Mutations in a minibinder against nicotinamide riboside kinase 1

The target is nicotinamide riboside kinase 1 from Sordariomyceta.

Target sequence: MAAPRKAVVVGVSGCSSSGKTTLARLLRDIFPNSFVLHEDDFYRAEIELPTKNGLLDWDCVEALSIPDMVKSLEHIHSEGTFPVSSLTLSRRSEHGVPRSKQPQEYTQNQGQSQREEILTSSQPTLDSKEDQNSVGKCPVSDTTIASLKARVKTWTEPGNPGHGILTDTQSAVRLCIFDGFLLYSKALAPIQSQMDIKLFLRVSYAKAKARREARSGYVTLEGFWEDPPGYVDKIVWPNYVKDHEWMFEGGDVEGKMKDEIVKETNILTQDGEVDRDMEMTLVWAVEMLMEKLPLVAKST

Starting binder sequence: GAEERWALEFVARKMIPEVVDHLTPDEAARLRAQIYEVNAIKRAGPESQAYVEALRDLIRELARLADKHGRLQYFTEFNLD

Computed backbone of the complex, before any changes:
């Protein structure tokens, strides 16, 4: 008899500003017994990040701790709980350990000046009311969300495919929705077997850039942060293309995924054009999960 | 200890993005001012008890705002005092 499954992990990936984080949070709101894990929880310390085109590169595999992602995903599968302790210890390593190599050469040349400027630029610089919170409103209507919640509730009822999957039985599983921009890249091969269902949001360059550049900033524990000028064109989009072009026909990340890659990976995308609106995307994702969760949760 | 400080930082980092999406402009301004003060205290003494207490105060305010806006349920696993 195989050990009972404690969790199912759903990857939600796509380019920065593809809507993946919004989708992940909406799925958490709609499906019972769920939580969101963010790839952003696994960033290395800022001083460990590489630079590209004169800018700190947050959008690359080197910015992330793969071992910590693996440990957290293993915890989720074995325990069915949010990996608080694992993530807390990861942050300790970032704060309590100097970089593993002597950083003096890097900091003495250009890194020291740029790093000090970058570190101090995390200081809040916005005091105007217009800049206080620029995270937009939910792009999906309350009516659509309520309708999807009702559909999921029906799906969980006795006689339906979702009965006993997330609630109401000892064999029910926790649903982890893992949100990240690099989840299916080749560089993150060590986590691929840890994601039981894989959703991918395609986005055009134009939409990703417009969305990313329309934000006035981000509120974090470290302060208010803004992208430096040109960040999408110098970092976000080139890295996204480099890391994902292998998946797509002709290397066109705005186009169709290769059939053989879809078969090998089971990465699910919406049909048709990129840039589907978030309401359509949410309906699609809910329907995919209602279809796939019973199949995955019943297999060990 | 250091473990408590890191746990409080983690909790605050998880709560902020969930809360800020729902704040009024006045609430957002006050929260940003509080975050600024927490960081000033951190710079003065990153291992200080004052910083730990500032983190706890921030988490209490984040929890109050989350509760006000119907979002507190997403943080039940983080042992919010």
């Amino acid at each position: 008899m195989a050990a009972p499954r404690k969790a199912v992990v759903v990857g939600v990936s796509g380019c920065s500003s593809s809507g993946k984080t919004t989708l992940a949070r909406l799925l958490r709101d709609i499906f019972p017994n769920s939580f969101v894990l963010h790839e952003d929880d696994f960033y290395r310390a800022e001083i460990e990040l590489p630079t590209k085109n004169g800018l700190l590169d947050w959008d690359c595999v080197e910015a992330l701790s793969i071992p910590d992602m693996v440990k957290s995903l293993e915890h989720i599968h074995s325990e069915g709980t949010f990996p608080v302790s694992s993530l807390t210890l990861s942050r300790r390593s970032e704060h309590g350990v100097p970089r593993s190599k002597q950083p003096q050469e890097y900091t003495q040349n250009q890194g020291q000046s740029q790093r000090e400027e970058i570190l101090t630029s995390s200081q809040p610089t916005l005091d105007s009311k217009e800049d206080q919170n620029s995270v937009g409103k939910c792009p999906v209507s309350d009516t659509t969300i309520a309708s999807l919640k009702a559909r999921v509730k029906t799906w969980t009822e006795p006689g339906n495919p979702g009965h006993g999957i997330l609630t109401d039985t000892q064999s029910a599983v926790r649903l982890c929705i893992f949100d990240g921009f690099l989840l299916y890249s080749k560089a993150l091969a060590p986590i691929q077997s840890q994601m039981d269902i894989k959703l991918f949001l395609r986005v055009s360059y134009a939409k990703a850039k417009a969305r990313r550049e329309a934000r006035s900033g981000y509120v974090t524990l470290e302060g208010f942060w803004e992208d430096p000028p040109g960040y999408v064109d110098k970092i976000v989009w080139p890295n996204y293309v480099k890391d994902h072009e292998w998946m797509f026909e002709g290397g066109d990340v705005e186009g169709k995924m290769k059939d053989e890659i879809v078969k090998e990976t089971n990465i699910l995308t919406q049909d048709g054009e990129v840039d589907r609106d978030m309401e359509m995307t949410l309906v699609w994702a809910v329907e995919m999960l209602m279809e796939k969760l019973p199949l995955v949760a019943k297999s060990t | 200890g250091a473990e408590e400080r890191w746990a409080l930082e983690f909790v605050a980092r998880k709560m902020i993005p969930e809360v800020v999406d729902h704040l009024t402009p006045d609430e957002a301004a006050r929260l940003r001012a509080q975050i600024y003060e927490v960081n000033a205290i951190k710079r003065a003494g990153p291992e200080s008890q004052a910083y730990v207490e500032a983190l706890r105060d921030l988490i209490r305010e984040l929890a109050r705002l989350a509760d006000k806006h119907g979002r507190l349920q997403y943080f039940t696993e983080f042992n919010l005092d």

All structures and binding effects described here come from computational prediction, and none from experiment.

1. Each candidate is compared with the template, the best design so far, which is initially the starting binder. The first mutates binder tyrosine 74 to glycine, removing a helix 4 side chain that lies against target Arg28 and hydrogen bonds to Asp29. It is predicted to bind more weakly and is set aside. Gly74 only grazes Arg28, and the binder shifts. The lost ring and hydroxyl probably matter, and glycine may also loosen the helix.

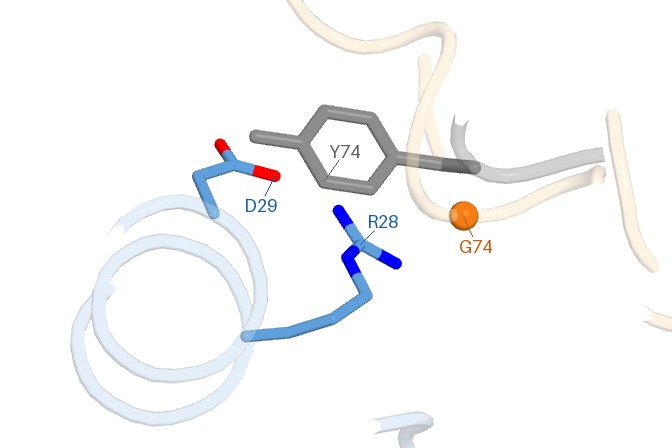
Tyrosine 74 to glycine near target Arg28 and Asp29, with the old side chain gray, the new one orange and target residues blue. In every panel, a dashed line is a polar contact in that particular model; some don't hold up in repeat predictions, and the text doesn't count them.

2. Binder glutamate 18, which forms salt bridges from helix 1 to target Arg25 and Arg28, is mutated to valine. Predicted binding is much weaker, so the template stays. No reliable binding arrangement emerges. Valine is short and uncharged, and the likely cost is the loss of an acidic partner for these arginines.

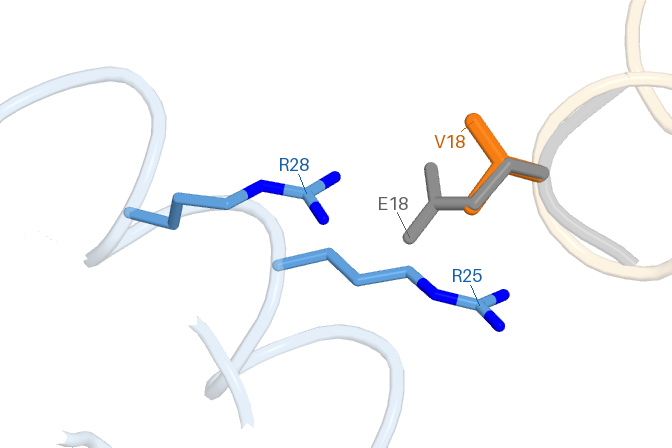
Glutamate 18 to valine, overlaid on the template's pose beside target Arg25 and Arg28.

3. This candidate combines arginine 13 to histidine, glutamate 77 to aspartate and phenylalanine 78 to isoleucine. In the template, Arg13 touches target Leu221 and pairs with Glu222, though it lies near the like-charged Arg91. Binder Glu77 pairs with target Arg174, and Phe78 rests against target Phe82 and Val84. The candidate is predicted to bind more weakly and is dropped. In a shifted pose, His13 hydrogen bonds to target Asp41, Asp77 keeps its salt bridge, and Ile78 has no lasting contact. Losses at positions 13 and 78 are plausible causes, but cannot be separated.

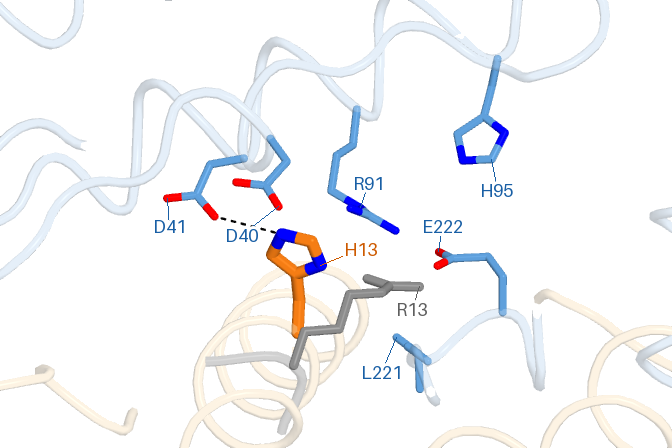
Arginine 13 to histidine, with target Asp41, Arg91, Leu221 and Glu222.

4. Binder glutamate 18, the partner of target Arg25 and Arg28, is mutated to lysine. This candidate is predicted to bind far more weakly and is discarded. It cannot be placed on the target with any certainty. Lysine would bring positive charge toward the arginines, but since neutral valine also fares badly, losing the carboxylate may be explanation enough.

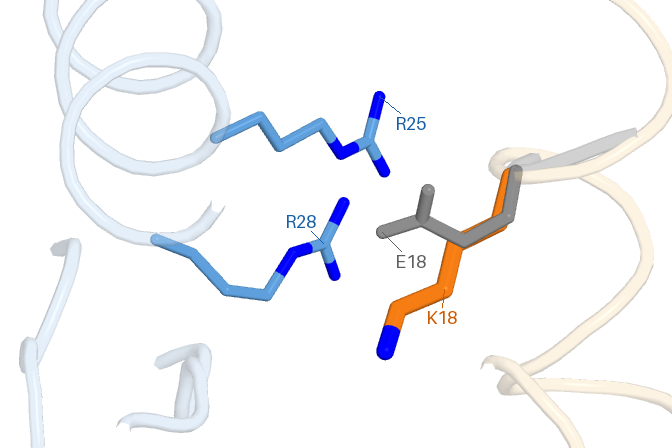
Glutamate 18 to lysine, overlaid on the template's pose beside target Arg25 and Arg28.

5. The mutations are phenylalanine 10 to valine, glutamate 18 to aspartate and leucine 55 to lysine. Binder Phe10 contacts target Phe82 and Leu87, Glu18 pairs with the target arginines, and Leu55 in helix 3 meets target Leu221. Much weaker binding is predicted, and the template stands. No dependable pose is found. A smaller hydrophobic group, a shorter acid and a charge beside Leu221 could each contribute, so aspartate cannot be judged on its own.

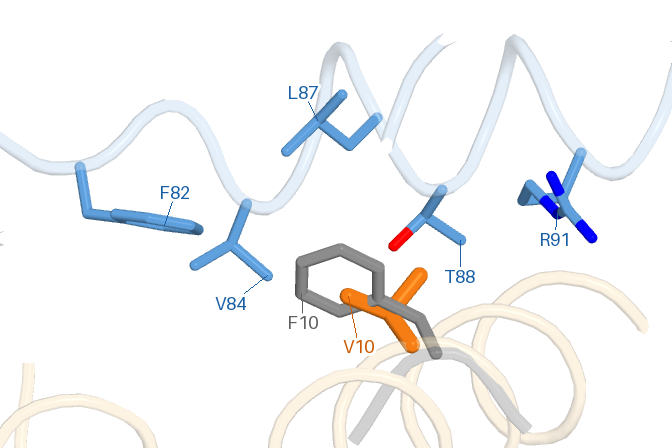
Phenylalanine 10 to valine, overlaid on the template's pose near target Phe82, Val84 and Leu87.

6. Binder proline 17, in helix 1 and only brushing target Arg25, is mutated to serine. The candidate is predicted to bind more tightly and becomes the template. The backbone of Ser17 now hydrogen bonds to Arg25. The binder also moves, so that its Trp6 leaves target Arg92 for Val84 and a hydrogen bond with Asp68, while its Arg13 draws away from target Arg91 and its Phe10 from Leu87. Proline interrupts helical hydrogen bonding, and removing it may let helix 1 settle better against the target.

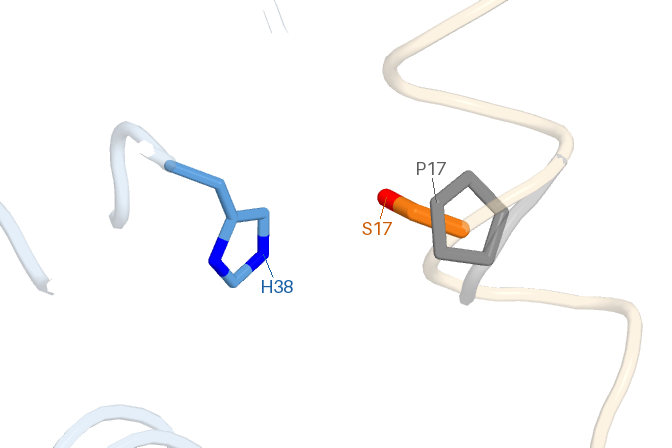
Proline 17 to serine near target His38, with the earlier binder overlaid on the new pose.

7. Phenylalanine 10 to leucine is combined with isoleucine 35 to threonine and glutamate 37 to arginine. Binder Phe10 now sits among target Leu37, Asp41, Phe42, Phe82, Pro83 and Val84. In helix 2, Ile35 skims the target loop around Leu221, and Glu37 skims target Arg99 and Ser100. The prediction is for far weaker binding, and the mutations are not kept. Leu10 retains only Asp41, Phe42 and Phe82, Thr35 remains marginal, and Arg37 finds no stable partner. The pose changes, and binder Lys14 loses its salt bridge to Asp41. Leucine may underfill the aromatic site, although that mutation is not isolated.

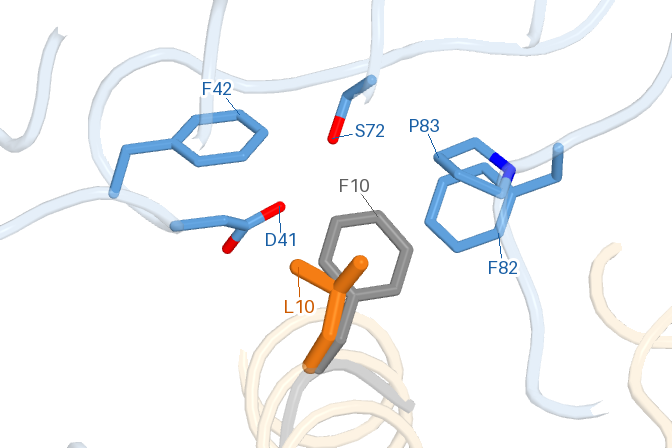
Phenylalanine 10 to leucine near target Asp41, Phe42, Phe82 and Pro83, with the earlier binder overlaid on the new pose.

8. This candidate carries valine 20 to methionine, glutamate 37 to lysine and glutamine 49 to glutamate. Binder Val20 rests against target Val219, Glu37 is at the fringe of the interface, and Gln49 has no regular partner. Predicted binding is about the same, and the template is retained. The pose shifts, but Met20 still meets Val219, and neither Lys37 nor Glu49 engages the target. Preserving the hydrophobic contact while changing charges at the periphery appears to be tolerated.

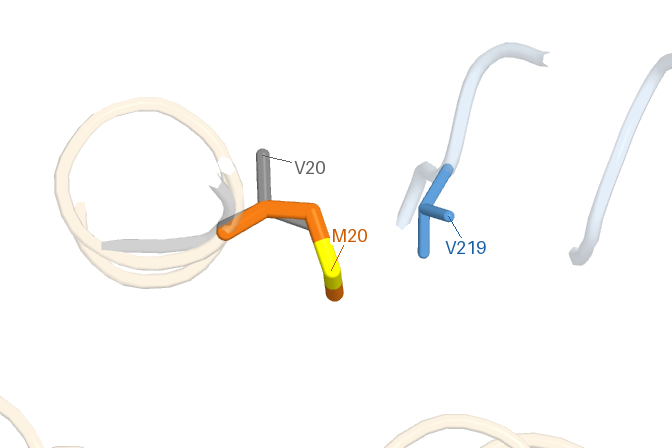
Valine 20 to methionine near target Val219, with the earlier binder overlaid on the new pose.

9. Binder arginine 32, which reaches from helix 2 to target Phe224, is mutated to methionine. Tighter binding is predicted, making this the new template. Met32 keeps Phe224 and adds target Val219 and Gly223, while binder Asn79 gains contact with target Thr88. This part of the target loop is largely nonpolar and probably suits an uncharged, hydrophobic side chain better than arginine.

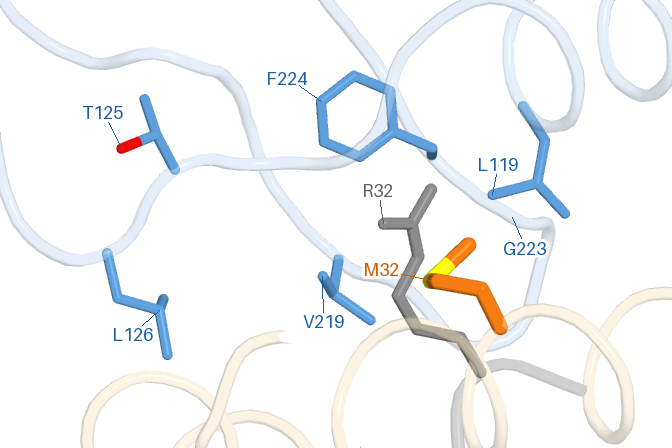
Arginine 32 to methionine, with target Leu119, Val219, Gly223 and Phe224.

10. The mutations are lysine 14 to glutamine, alanine 44 to lysine and glutamate 77 to phenylalanine. Binder Lys14 hydrogen bonds to the backbone of target Val36 and touches Asp41 and Phe82, while Ala44 makes no persistent contact. Binder Glu77 pairs with target Arg174 and hydrogen bonds to the Phe82 backbone. The candidate is predicted to bind more weakly and goes no further. Gln14 keeps the Val36 bond, Lys44 stays free, and Phe77 lies against target Phe35, Phe82 and Arg174. The ring may not repay the lost polar bonds, though the binder also shifts and its Trp6 leaves target Asp68.

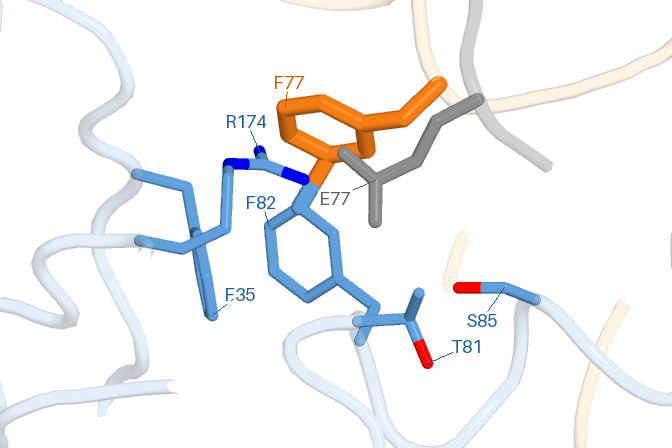
Glutamate 77 to phenylalanine, with target Phe35, Phe82 and Arg174.

11. Lysine 14 to glutamine is now joined by alanine 28 to leucine and asparagine 79 to glycine. Binder Lys14 contacts target Val36, Asp41 and Phe82, Ala28 has no firm contact, and the loop residue Asn79 touches target Thr88. This combination is predicted to bind more tightly, and all three mutations enter the template. Gln14 hydrogen bonds to both the Val36 backbone and Asp41, Leu28 grazes target Pro124 and Val219, and Gly79 lets go of Thr88. Binder Ser17 also gains a further hydrogen bond to target Arg25. The polar bonds may help, but no single mutation can be credited, particularly as candidate 10 also carries Gln14.

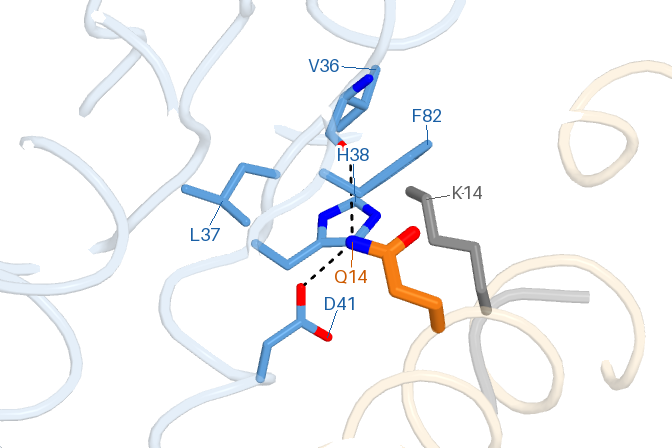
Lysine 14 to glutamine, with target Val36, His38, Asp41 and Phe82.

12. Binder glutamine 14, hydrogen bonded to target Val36 and Asp41, is mutated to asparagine. Predicted binding hardly changes, and glutamine is kept. In a shifted pose, the shorter amide holds Asp41 but loses Val36. This suggests that the Val36 bond is dispensable here.

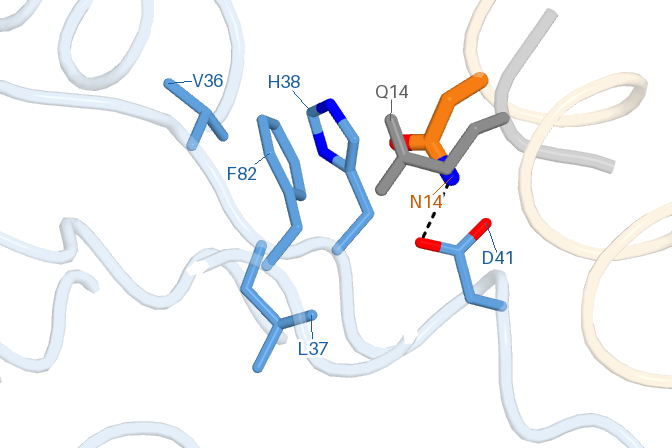
Glutamine 14 to asparagine, with target Val36, His38 and Asp41.

13. Binder alanine 29, a helix 2 residue with no sustained target contact, is mutated to threonine. The candidate is predicted to bind about as tightly as the template, which remains in place. Thr29 also stays clear of the target, which probably explains the neutral result.

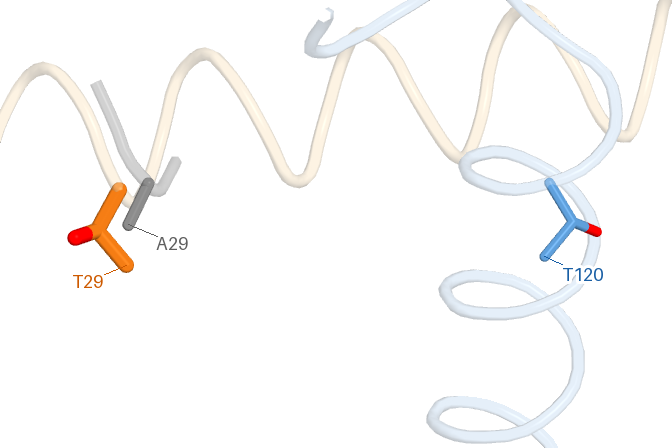
Alanine 29 to threonine, with target Thr120.

14. Binder aspartate 57, in helix 3 and without a regular target partner, is mutated to leucine. No appreciable change in binding is predicted, and the mutation is not adopted. Leu57 makes no lasting contact either, so the added hydrophobic surface seems to go unused. Binder Arg60 loses touch with target Arg92 at no evident cost.

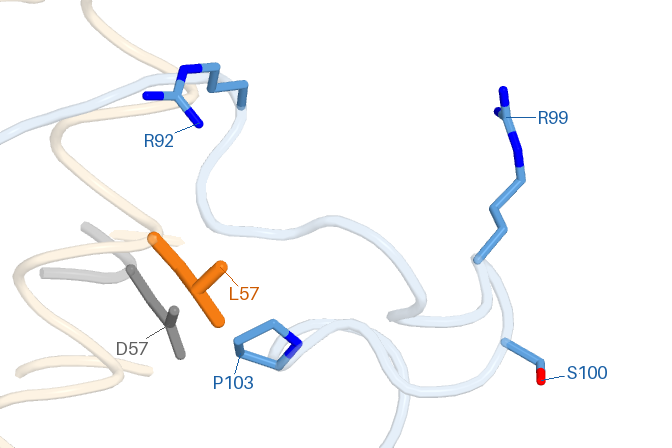
Aspartate 57 to leucine, with target Arg92, Arg99, Ser100 and Pro103.

15. This candidate combines serine 17 to glutamate, isoleucine 35 to aspartate and arginine 56 to tyrosine. Binder Ser17 hydrogen bonds to target Arg25, Ile35 lightly touches the loop around target Leu221, and Arg56 hydrogen bonds to the backbone of target Thr88. It is predicted to bind much more weakly and is rejected. Glu17 keeps the backbone bond to Arg25 and touches target His38, but comes close to the acidic Asp40 and Asp41. Asp35 lies against Leu221, and Tyr56 trades the Thr88 bond for contact with Leu89. Charge repulsion and a carboxylate on a nonpolar surface are both plausible penalties.

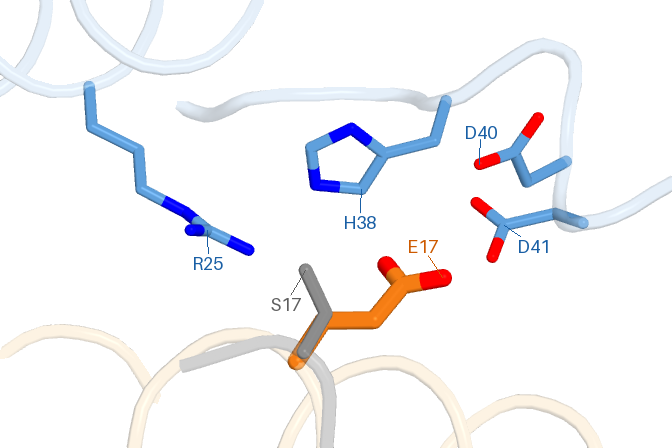
Serine 17 to glutamate, with target Arg25, His38, Asp40 and Asp41.

16. Binder methionine 32, which contacts target Val219, Gly223 and Phe224, is mutated to isoleucine. The two designs are predicted to bind similarly, and methionine stays. Ile32 keeps Val219 and Phe224 and exchanges Gly223 for target Leu119 and Pro124. Hydrophobic character seems to matter more here than exact shape.

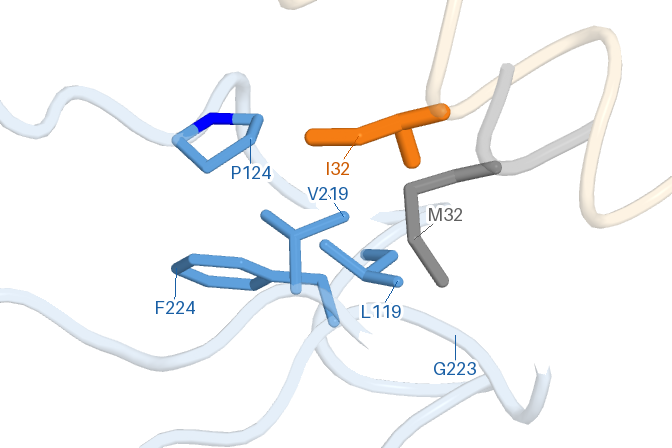
Methionine 32 to isoleucine, with target Leu119, Pro124, Val219, Gly223 and Phe224.

17. The mutations are aspartate 21 to glutamate, glutamine 34 to leucine and leucine 80 to glutamine. Binder Asp21 touches target Glu130, Gln34 brushes target Tyr106, and the loop residue Leu80 rests against target Leu89. Weaker binding is predicted, leaving the template unchanged. The binder shifts, Glu21 only skims target Lys129, Gln132 and Asn133, and neither Leu34 nor Gln80 holds a contact. Losing the hydrophobic pairing with Leu89 may contribute, but the effects are not separated.

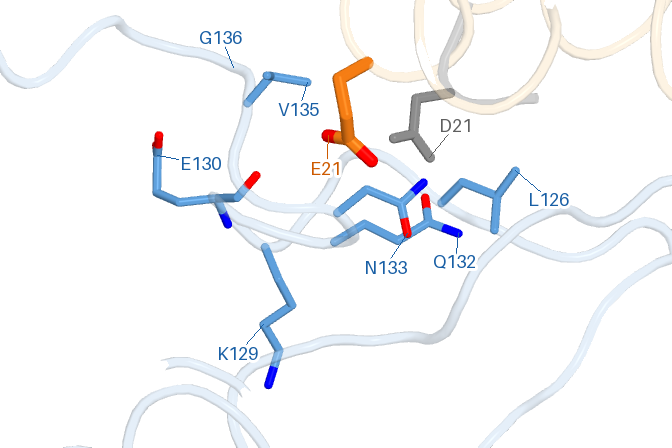
Aspartate 21 to glutamate, with target Lys129, Glu130, Gln132 and Asn133.

The best design overall is candidate 11, which carries lysine 14 to glutamine, proline 17 to serine, alanine 28 to leucine, arginine 32 to methionine and asparagine 79 to glycine. It is predicted to bind far more tightly than the starting binder, and its interface is modelled with confidence.

Final binder sequence: GAEERWALEFVARQMISEVVDHLTPDELARLMAQIYEVNAIKRAGPESQAYVEALRDLIRELARLADKHGRLQYFTEFGLD

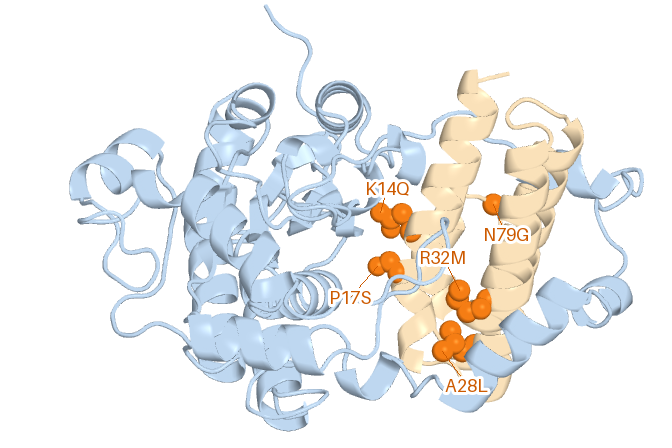
The final complex, with the target pale blue, the binder pale orange and the side chains that differ from the start as orange spheres.

Against this target, the predictions favor a binder that matches polar and hydrophobic patches along helix 1, with support from the other helices. Single mutations argue for glutamate at binder position 18, facing target Arg25 and Arg28, and for tyrosine at 74, beside Arg28 and Asp29. They also favor serine over proline at 17, and methionine or isoleucine at 32, against target Val219 and Phe224. At 14, either glutamine or asparagine can serve target Asp41.

Evidence from combined mutations and modelled contacts is less direct. It supports aromatic residues at binder positions 6, 10 and 78 around target Phe82 and Val84, an acid at 77 for Arg174, and arginine at 13 for Glu222. It also points to hydrophobic side chains at 16, 20 and 55 along the target loop bearing Val219 and Leu221, and at 80 against Leu89.

The predictions most clearly disfavor removing the acid at binder position 18. More tentatively, they warn against shrinking Phe10, placing an acid at 17 near target Asp40 and Asp41, and bringing charges against Leu221 from 35 or 55. The mutations tried at 29 and 57, which lack stable target contacts, offer no predicted gain.